# Side-chain replacements in a minibinder against a Pigmentibacter acyl-CoA thioesterase

The target was an acyl-CoA thioesterase from Pigmentibacter.

Target sequence: MQDSILLFDQTIEPRWCDFDMYNHLTSSKYIDLSIEARYTYFKNQIHKMPGMQLVTKSVQVDYKKPIYFSESINLKLYLLELSAVSFVLQTQFLVNNSINAIVITKLVTIMDNKIIKIPELFMNKLTGIK

Starting binder sequence: MRVTILARIDRDGRTIAFARVEYPPDPDLRVYLKVVRDADGVRARVPPDQLDDLDAQGRAELASGPGRAALRRAVDDAIRQLQ

A model of the two together, with the target as the first chain:
């Protein structure tokens, strides 16, 4: 059982071209979809902080069960870890309420090629404080 | 140290929270705790690699005797706030 806070929940429909010759969602697409999900969640904060970058420090993917083109995917984004300059997100890919894959991404906030403290508007979005 | 609960979620008998710890002698030094309350009790920890994310000054302050003692008290405070 995972100790994390849900940030974002949506149903997604990958395109037919995102599946390989075995009818499996292509392994790299899980990373791509996790990037899209966090951009969707942080879009307004990113636009308010020109020059700041969310930079991937590491990515780990656990492929538990293939996802087939006919299946509907529920994507859930969680906050797993938080520090002053970095945070860890978990993206879960669910089919029929079962977890088929997990992407864990560590991100750092960069400004002028230096790691900076997470800006308060991002911190508020990560923690749900409005 | 001052401890602020930034986020919490309560579900199915579990509480999960993130707390910010501020060290008043160095107001730029911030440490984050992950706090979990479940049927087994309440526990708090510093997330992995957070100390590696600090600069050399921050690491030295937290490694000092006063810093370690302050952090230990902050952990206890975070646990009390969720009880």
């Amino acid at each position: 059982m995972q100790d994390s806070i849900l940030l974002f929940d949506q149903t997604i429909e990958p395109r037919w071209c995102d599946f390989d010759m075995y009818n499996h969602l292509t392994s790299s697409k899980y990373i791509d979809l996790s990037i899209e999900a966090r951009y969707t969640y942080f879009k307004n904060q990113i636009h308010k902080m020109p020059g700041m970058q969310l930079v991937t420090k590491s990515v780990q993917v656990d492929y538990k069960k293939p996802i087939y083109f006919s299946e509907s995917i529920n994507l859930k984004l969680y906050l797993l870890e938080l520090s002053a300059v970095s945070f860890v997100l978990q993206t879960q890919f669910l089919v029929n309420n079962s977890i088929n894959a997990i992407v864990i991404t560590k991100l750092v906030t960069i400004m002028d090629n230096k790691i900076i403290k997470i800006p308060e508007l991002f911190m508020n979005k990560l923690t749900g404080i409005k | 140290m001052r401890v602020t609960i930034l986020a919490r979620i309560d579900r199915d008998g579990r509480t999960i929270a993130f707390a910010r710890v501020e060290y008043p002698p160095d107001p730029d030094l911030r440490v984050y705790l992950k706090v979990v309350r479940d049927a087994d009790g309440v526990r708090a920890r510093v997330p992995p690699d957070q100390l590696d994310d600090l600069d050399a000054q921050g690491r030295a302050e937290l490694a000092s005797g006063p810093g370690r003692a302050a952090l230990r008290r902050a952990v206890d405070d975070a646990i009390r706030q969720l009880q």

All structures and all effects of sequence changes were predicted computationally, not measured.

## Trial 1: L6F/P47L

Replacing two binder residues, L6F/P47L, gave a poorer predicted binder than the starting design, which remained the reference. L6, on the binder's first strand, had packed against target T127 and I129, and the loop residue P47 against target E81. The variant could not be placed reliably. Both new side chains were larger and may have crowded the interface, but their effects could not be separated.

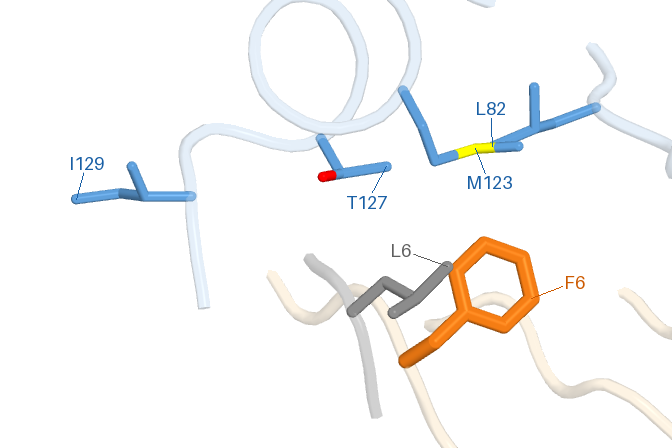
L6F near target L82, M123, T127 and I129, with the old side chain gray, the new one orange and target residues blue. Throughout, dashed lines are the polar contacts of just the one model drawn; a bond that most other predictions lack is treated as absent in the text.

## Trial 2: R14Q/R45Y

The R14Q/R45Y variant ranked lower than the reference. Binder R14, on the second strand, had lain against target M1 and formed a salt bridge with target D3, while R45, on the fourth, paired with target E81. Neither glutamine nor tyrosine carries a positive charge, so losing one or both bridges was a plausible cause, although the new binding geometry was uncertain.

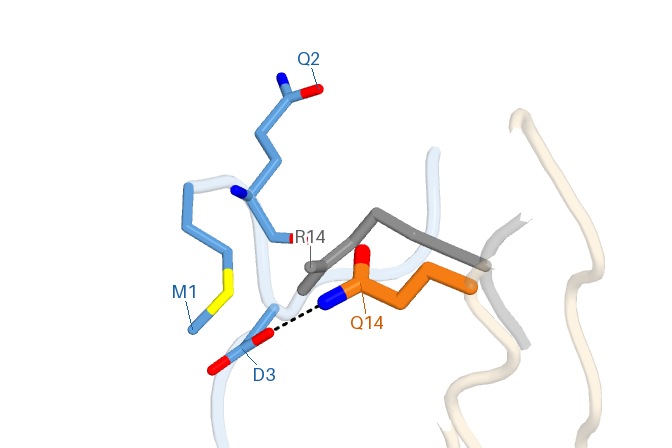
R14Q beside target M1, Q2 and D3.

## Trial 3: L6P/Y32K

Predicted binding was far weaker with L6P/Y32K. The ring of binder Y32, on the third strand, had covered target L82, S83, A84 and M123, a largely nonpolar patch ill suited to lysine. Proline at position 6 lacks a backbone NH and could have distorted the first strand. Either change might have been responsible, and no dependable model of the complex emerged.

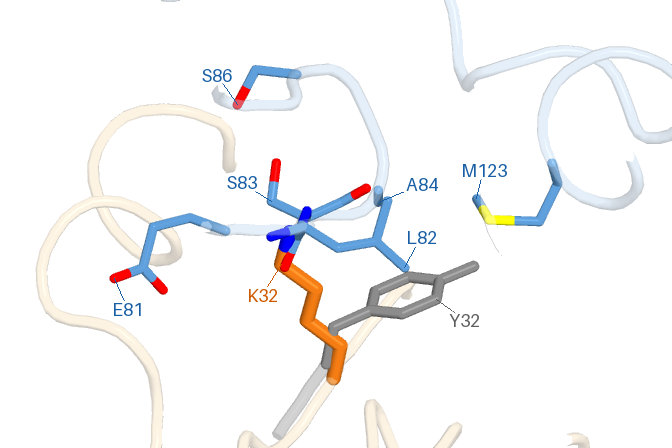
Y32K, laid onto the earlier design's pose, with target E81, L82, S83, A84, S86 and M123.

## Trial 4: L29K/R30H

L29K/R30H produced a much poorer predicted binder. In this binder loop, L29 had only grazed target K117, whereas R30 lay near that like charge and formed a salt bridge with target E120. The new lysine may have been repelled by K117, or histidine may have been a poor substitute for arginine. With the variant's position unresolved, neither explanation could be confirmed.

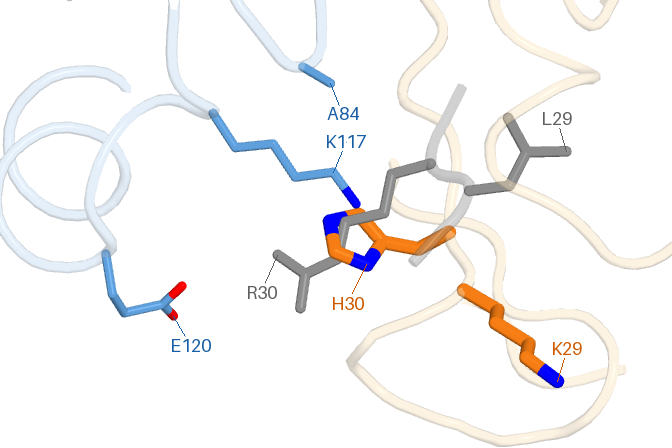
L29K/R30H near target A84, K117 and E120.

## Trial 5: R11Q/P25E

With R11Q/P25E the design ranked higher and became the reference. Binder R11, on the first strand, had brushed target Q2 and S4, but neither Q11 nor either residue at loop position 25 made lasting contact. Binder F18 also lost its packing on target L80, as did P47 on target E81. The contacts therefore did not explain the gain, and neither replacement could be credited alone.

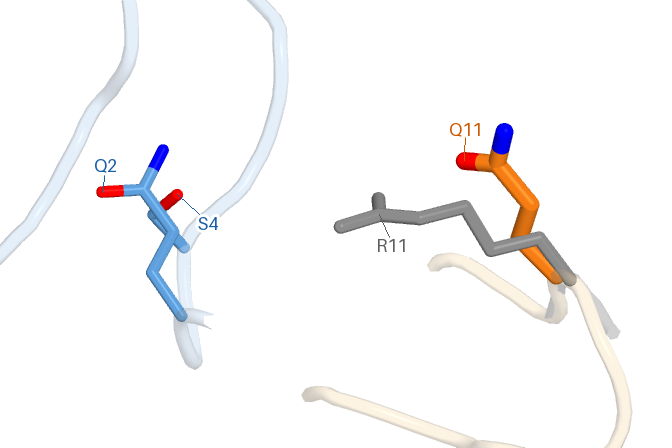
R11Q beside target Q2 and S4.

## Trial 6: P27K

P27K left predicted binding essentially unchanged and was not retained. Both proline and lysine at this binder loop position made only glancing contact with target K117, probably too little for the added charge to matter. Binder F18 regained target L80 without evident benefit.

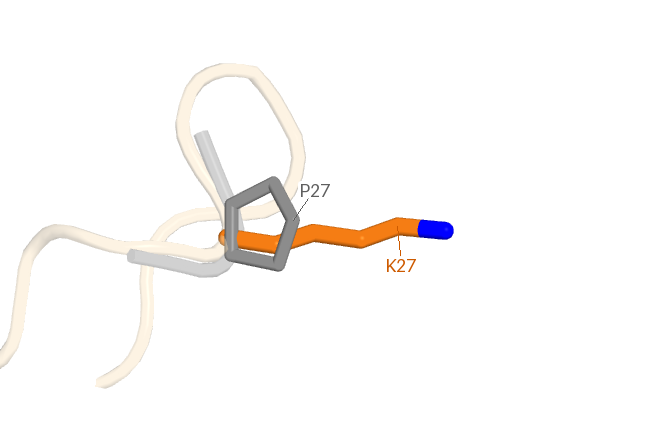
P27K, with no target residue close enough to be drawn.

## Trial 7: L6H

The L6H variant ranked level with the reference, which was kept. Histidine rested on target T127 as leucine had, and binder P47 again met target E81. This contact evidently did not require an aliphatic side chain.

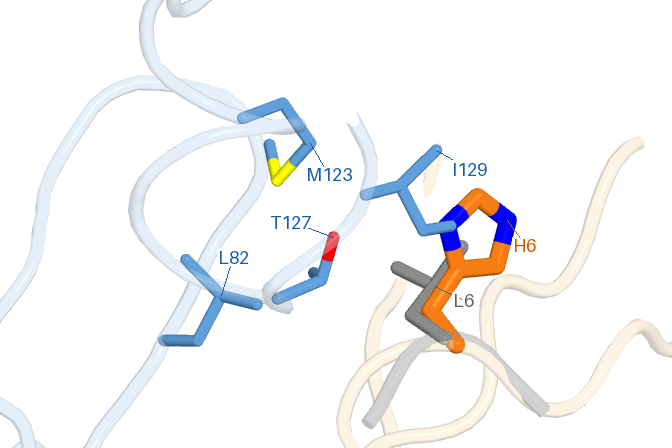
L6H with target L82, M123, T127 and I129.

## Trial 8: R30L

R30L was neither a better nor a poorer predicted binder, and was set aside. Leucine removed a positive charge from beside target K117 and packed against that residue and target A84. Elsewhere, binder I16 gained contact with target I5, while binder D49 lost a salt bridge to target K106, so gains and losses may have cancelled. Loss of the arginine alone thus seemed unlikely to explain trial 4.

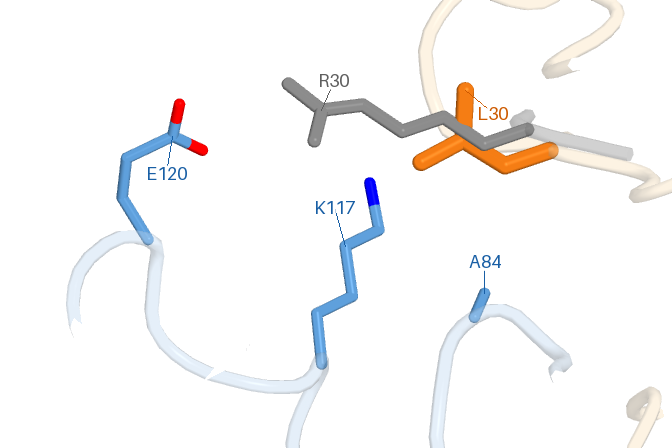
R30L near target A84, K117 and E120.

## Trial 9: R14L/P48F

Predicted binding weakened with R14L/P48F. Binder L14 preserved the packing on target M1 but could not form the salt bridge to target D3. In the loop, P48 had skimmed target E81, and F48 found no steady partner. Added packing of binder I16 on target I5 and P47 on target E81 did not compensate. Together with trial 2, this suggested a role for the charge at position 14, though neither trial isolated it.

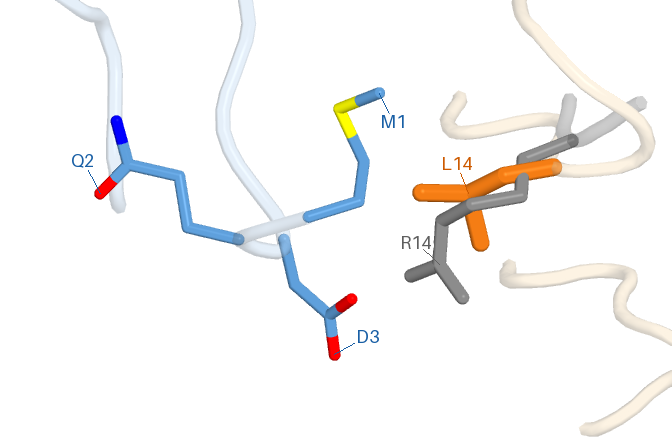
R14L beside target M1, Q2 and D3.

## Trial 10: K34L

On its own, K34L ranked far lower than the reference. From the binder's third strand, K34 had packed on target D3, hydrogen-bonded to the backbone of target D3 and L80, and formed a salt bridge with target E81. Leucine can supply none of these polar interactions, and the variant had no well-defined placement. The lysine appeared to be an anchor linking two separate segments of the target.

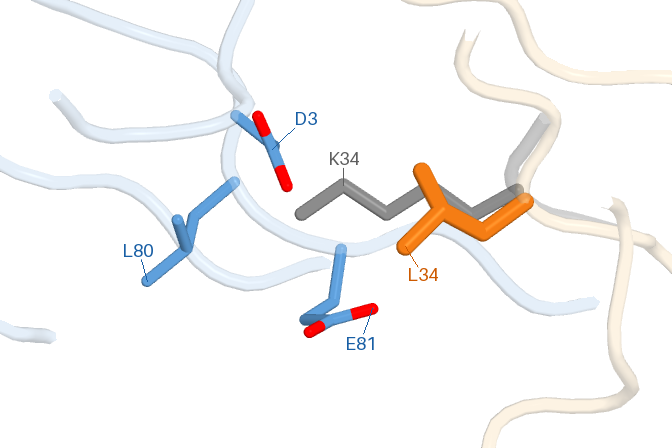
K34L, laid onto the earlier design's pose, with target D3, L80 and E81.

## Trial 11: D49W

D49W made the design a poorer predicted binder. The binder's loop aspartate had formed a salt bridge with target K106, whereas tryptophan packed against K106 and target E81. Binder P27 gained a backbone hydrogen bond to target K117, and P47 returned to target E81. Despite these additions, a bulky ring seemed to suit this charged surface less well than a carboxylate.

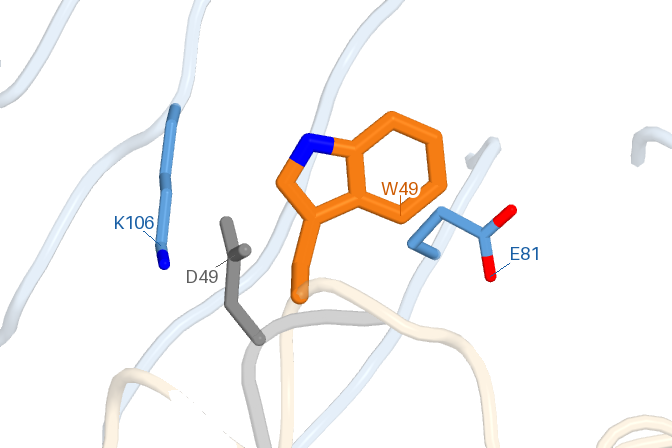
D49W with target E81 and K106.

## Trial 12: I9G

Predicted binding was much stronger with I9G, which was carried into the reference. I9, on the binder's first strand, had packed on target I5, which glycine scarcely reached. Binder I16 now packed on I5 and F18 on target L80, while binder R43 lost a salt bridge with target D3. Removing the side chain may have let the second strand settle against the target. However, both new contacts had appeared separately without improvement, so they did not fully explain the large gain.

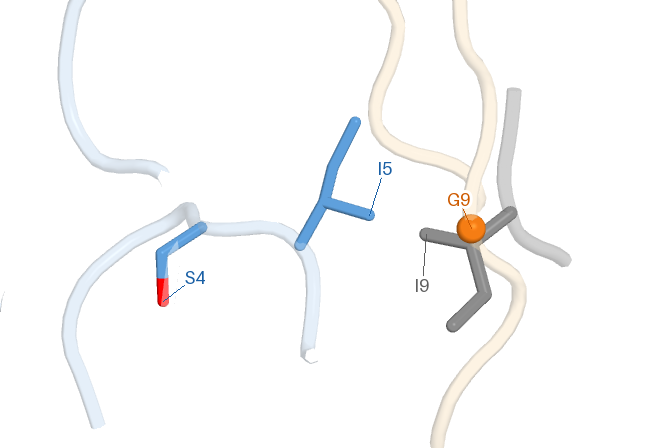
I9G beside target S4 and I5.

## Trial 13: I16M

The I16M variant ranked lower. On the binder's second strand, methionine touched the same target residues as isoleucine: D3, S4 and I5. The contacts offered no explanation, although the stiffer, β-branched isoleucine may have supported the strand better.

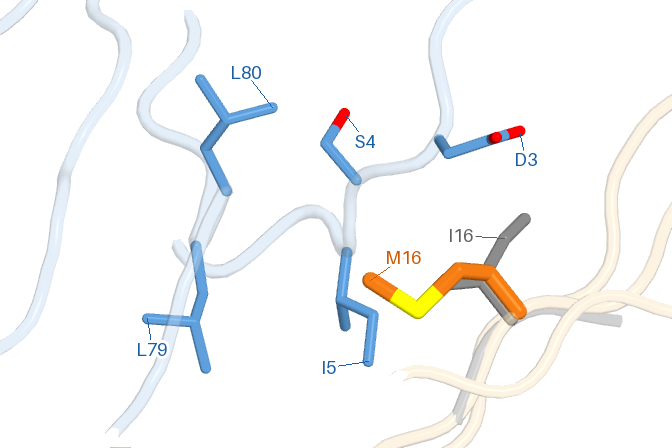
I16M with target D3, S4, I5, L79 and L80.

## Trial 14: R30T

R30T made no appreciable difference to predicted binding, and the reference stood. Threonine exchanged the salt bridge to target E120, and the unfavorable proximity of like charges, for a hydrogen bond to target K117. Binder D28 lost its salt bridge and backbone hydrogen bond to K117, while binder D49 gained packing on target K106. As with leucine, the changes appeared to balance.

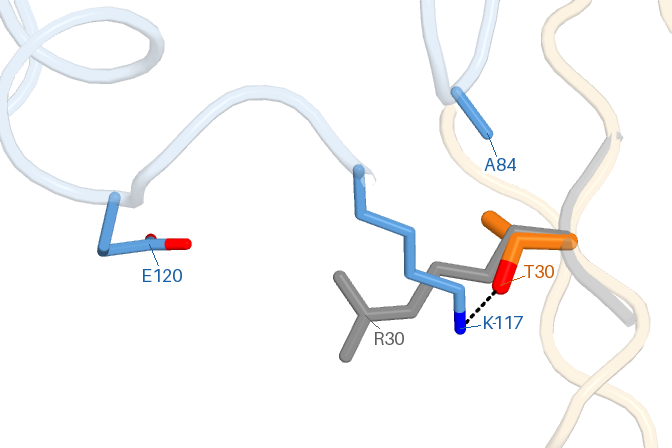
R30T near target A84, K117 and E120.

## Trial 15: L6D

The design ranked about the same with L6D, which was not adopted. Aspartate kept the contact with target T127 but lost that with target I129. Binder R30 gained packing on target A84 and R43 recovered its bridge to target D3, while binder D28 lost its bridge to target K117. Tolerance of a charge suggested that side-chain burial at position 6 contributed little.

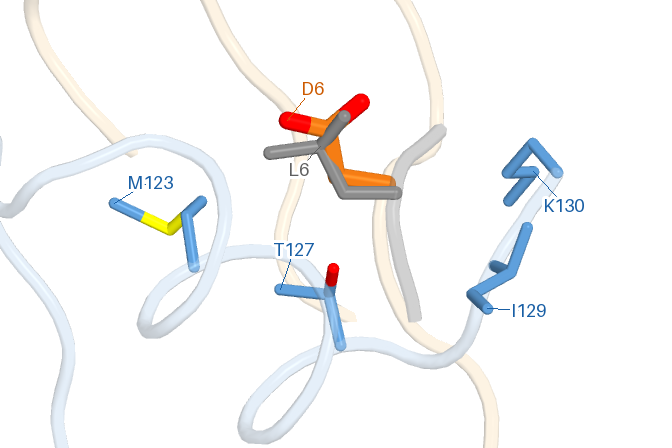
L6D with target M123, T127, I129 and K130.

## Trial 16: L6I

L6I yielded a better predicted binder and became the reference. Isoleucine stayed on target T127 and gave up target I129, while its backbone hydrogen-bonded to that of target G128. Binder R8 added backbone-to-backbone hydrogen bonds with target G128 and K130. Binder R43 regained target D3, and F18 lost target L80. Because β-branched residues favor extended conformations, isoleucine may have helped the first strand pair with the target's C-terminal tail, which neither histidine nor aspartate had achieved.

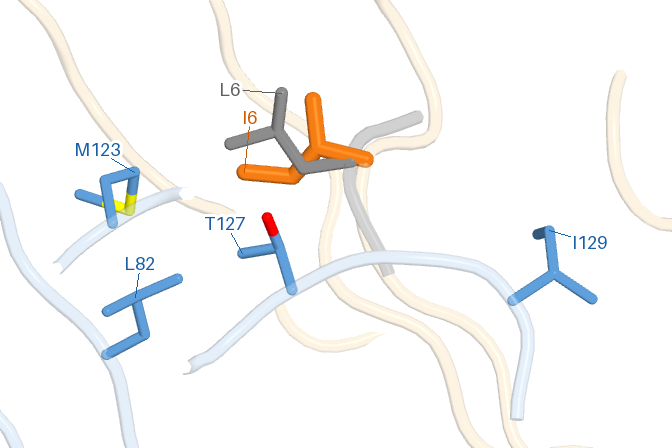
L6I with target L82, M123, T127 and I129.

## The final design and the target's preferences

The best design carried L6I/I9G/R11Q/P25E. It ranked far higher than the starting design, and its interface was predicted with confidence.

Final binder sequence: MRVTIIARGDQDGRTIAFARVEYPEDPDLRVYLKVVRDADGVRARVPPDQLDDLDAQGRAELASGPGRAALRRAVDDAIRQLQ

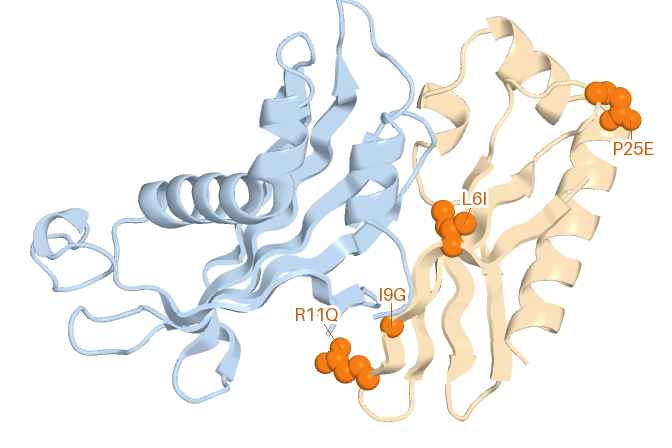
The final complex, with the target pale blue, the binder pale orange and side chains that differ from the start as orange spheres.

The predictions favored positive binder residues facing the target's D3 and E81. K34 had the clearest support, with R14 and R45 implicated only through paired replacements. Acidic binder residues complemented the target's lysines: D49 and D53 at K106, and D28 at K117. Of these, only D49 was tested.

Nonpolar packing came from binder I16 on target D3 to I5, F18 on target I5, L79, E81 and L82, and Y32 on target L82 to A84 and M123. Isoleucine was preferred to methionine at position 16, while F18 was never varied and Y32 never alone. On the binder's first strand, the predictions favored glycine at position 9 and isoleucine at position 6, with backbone pairing to the target's tail. Q11 and E25 helped as a pair, and positions 27 and 30 tolerated the single replacements tried.

The predictions argued against hydrophobic substitutes for binder K34 or D49 and, less conclusively, against neutralizing R14 or R45, placing proline in the first strand, or introducing lysine at positions 29 or 32.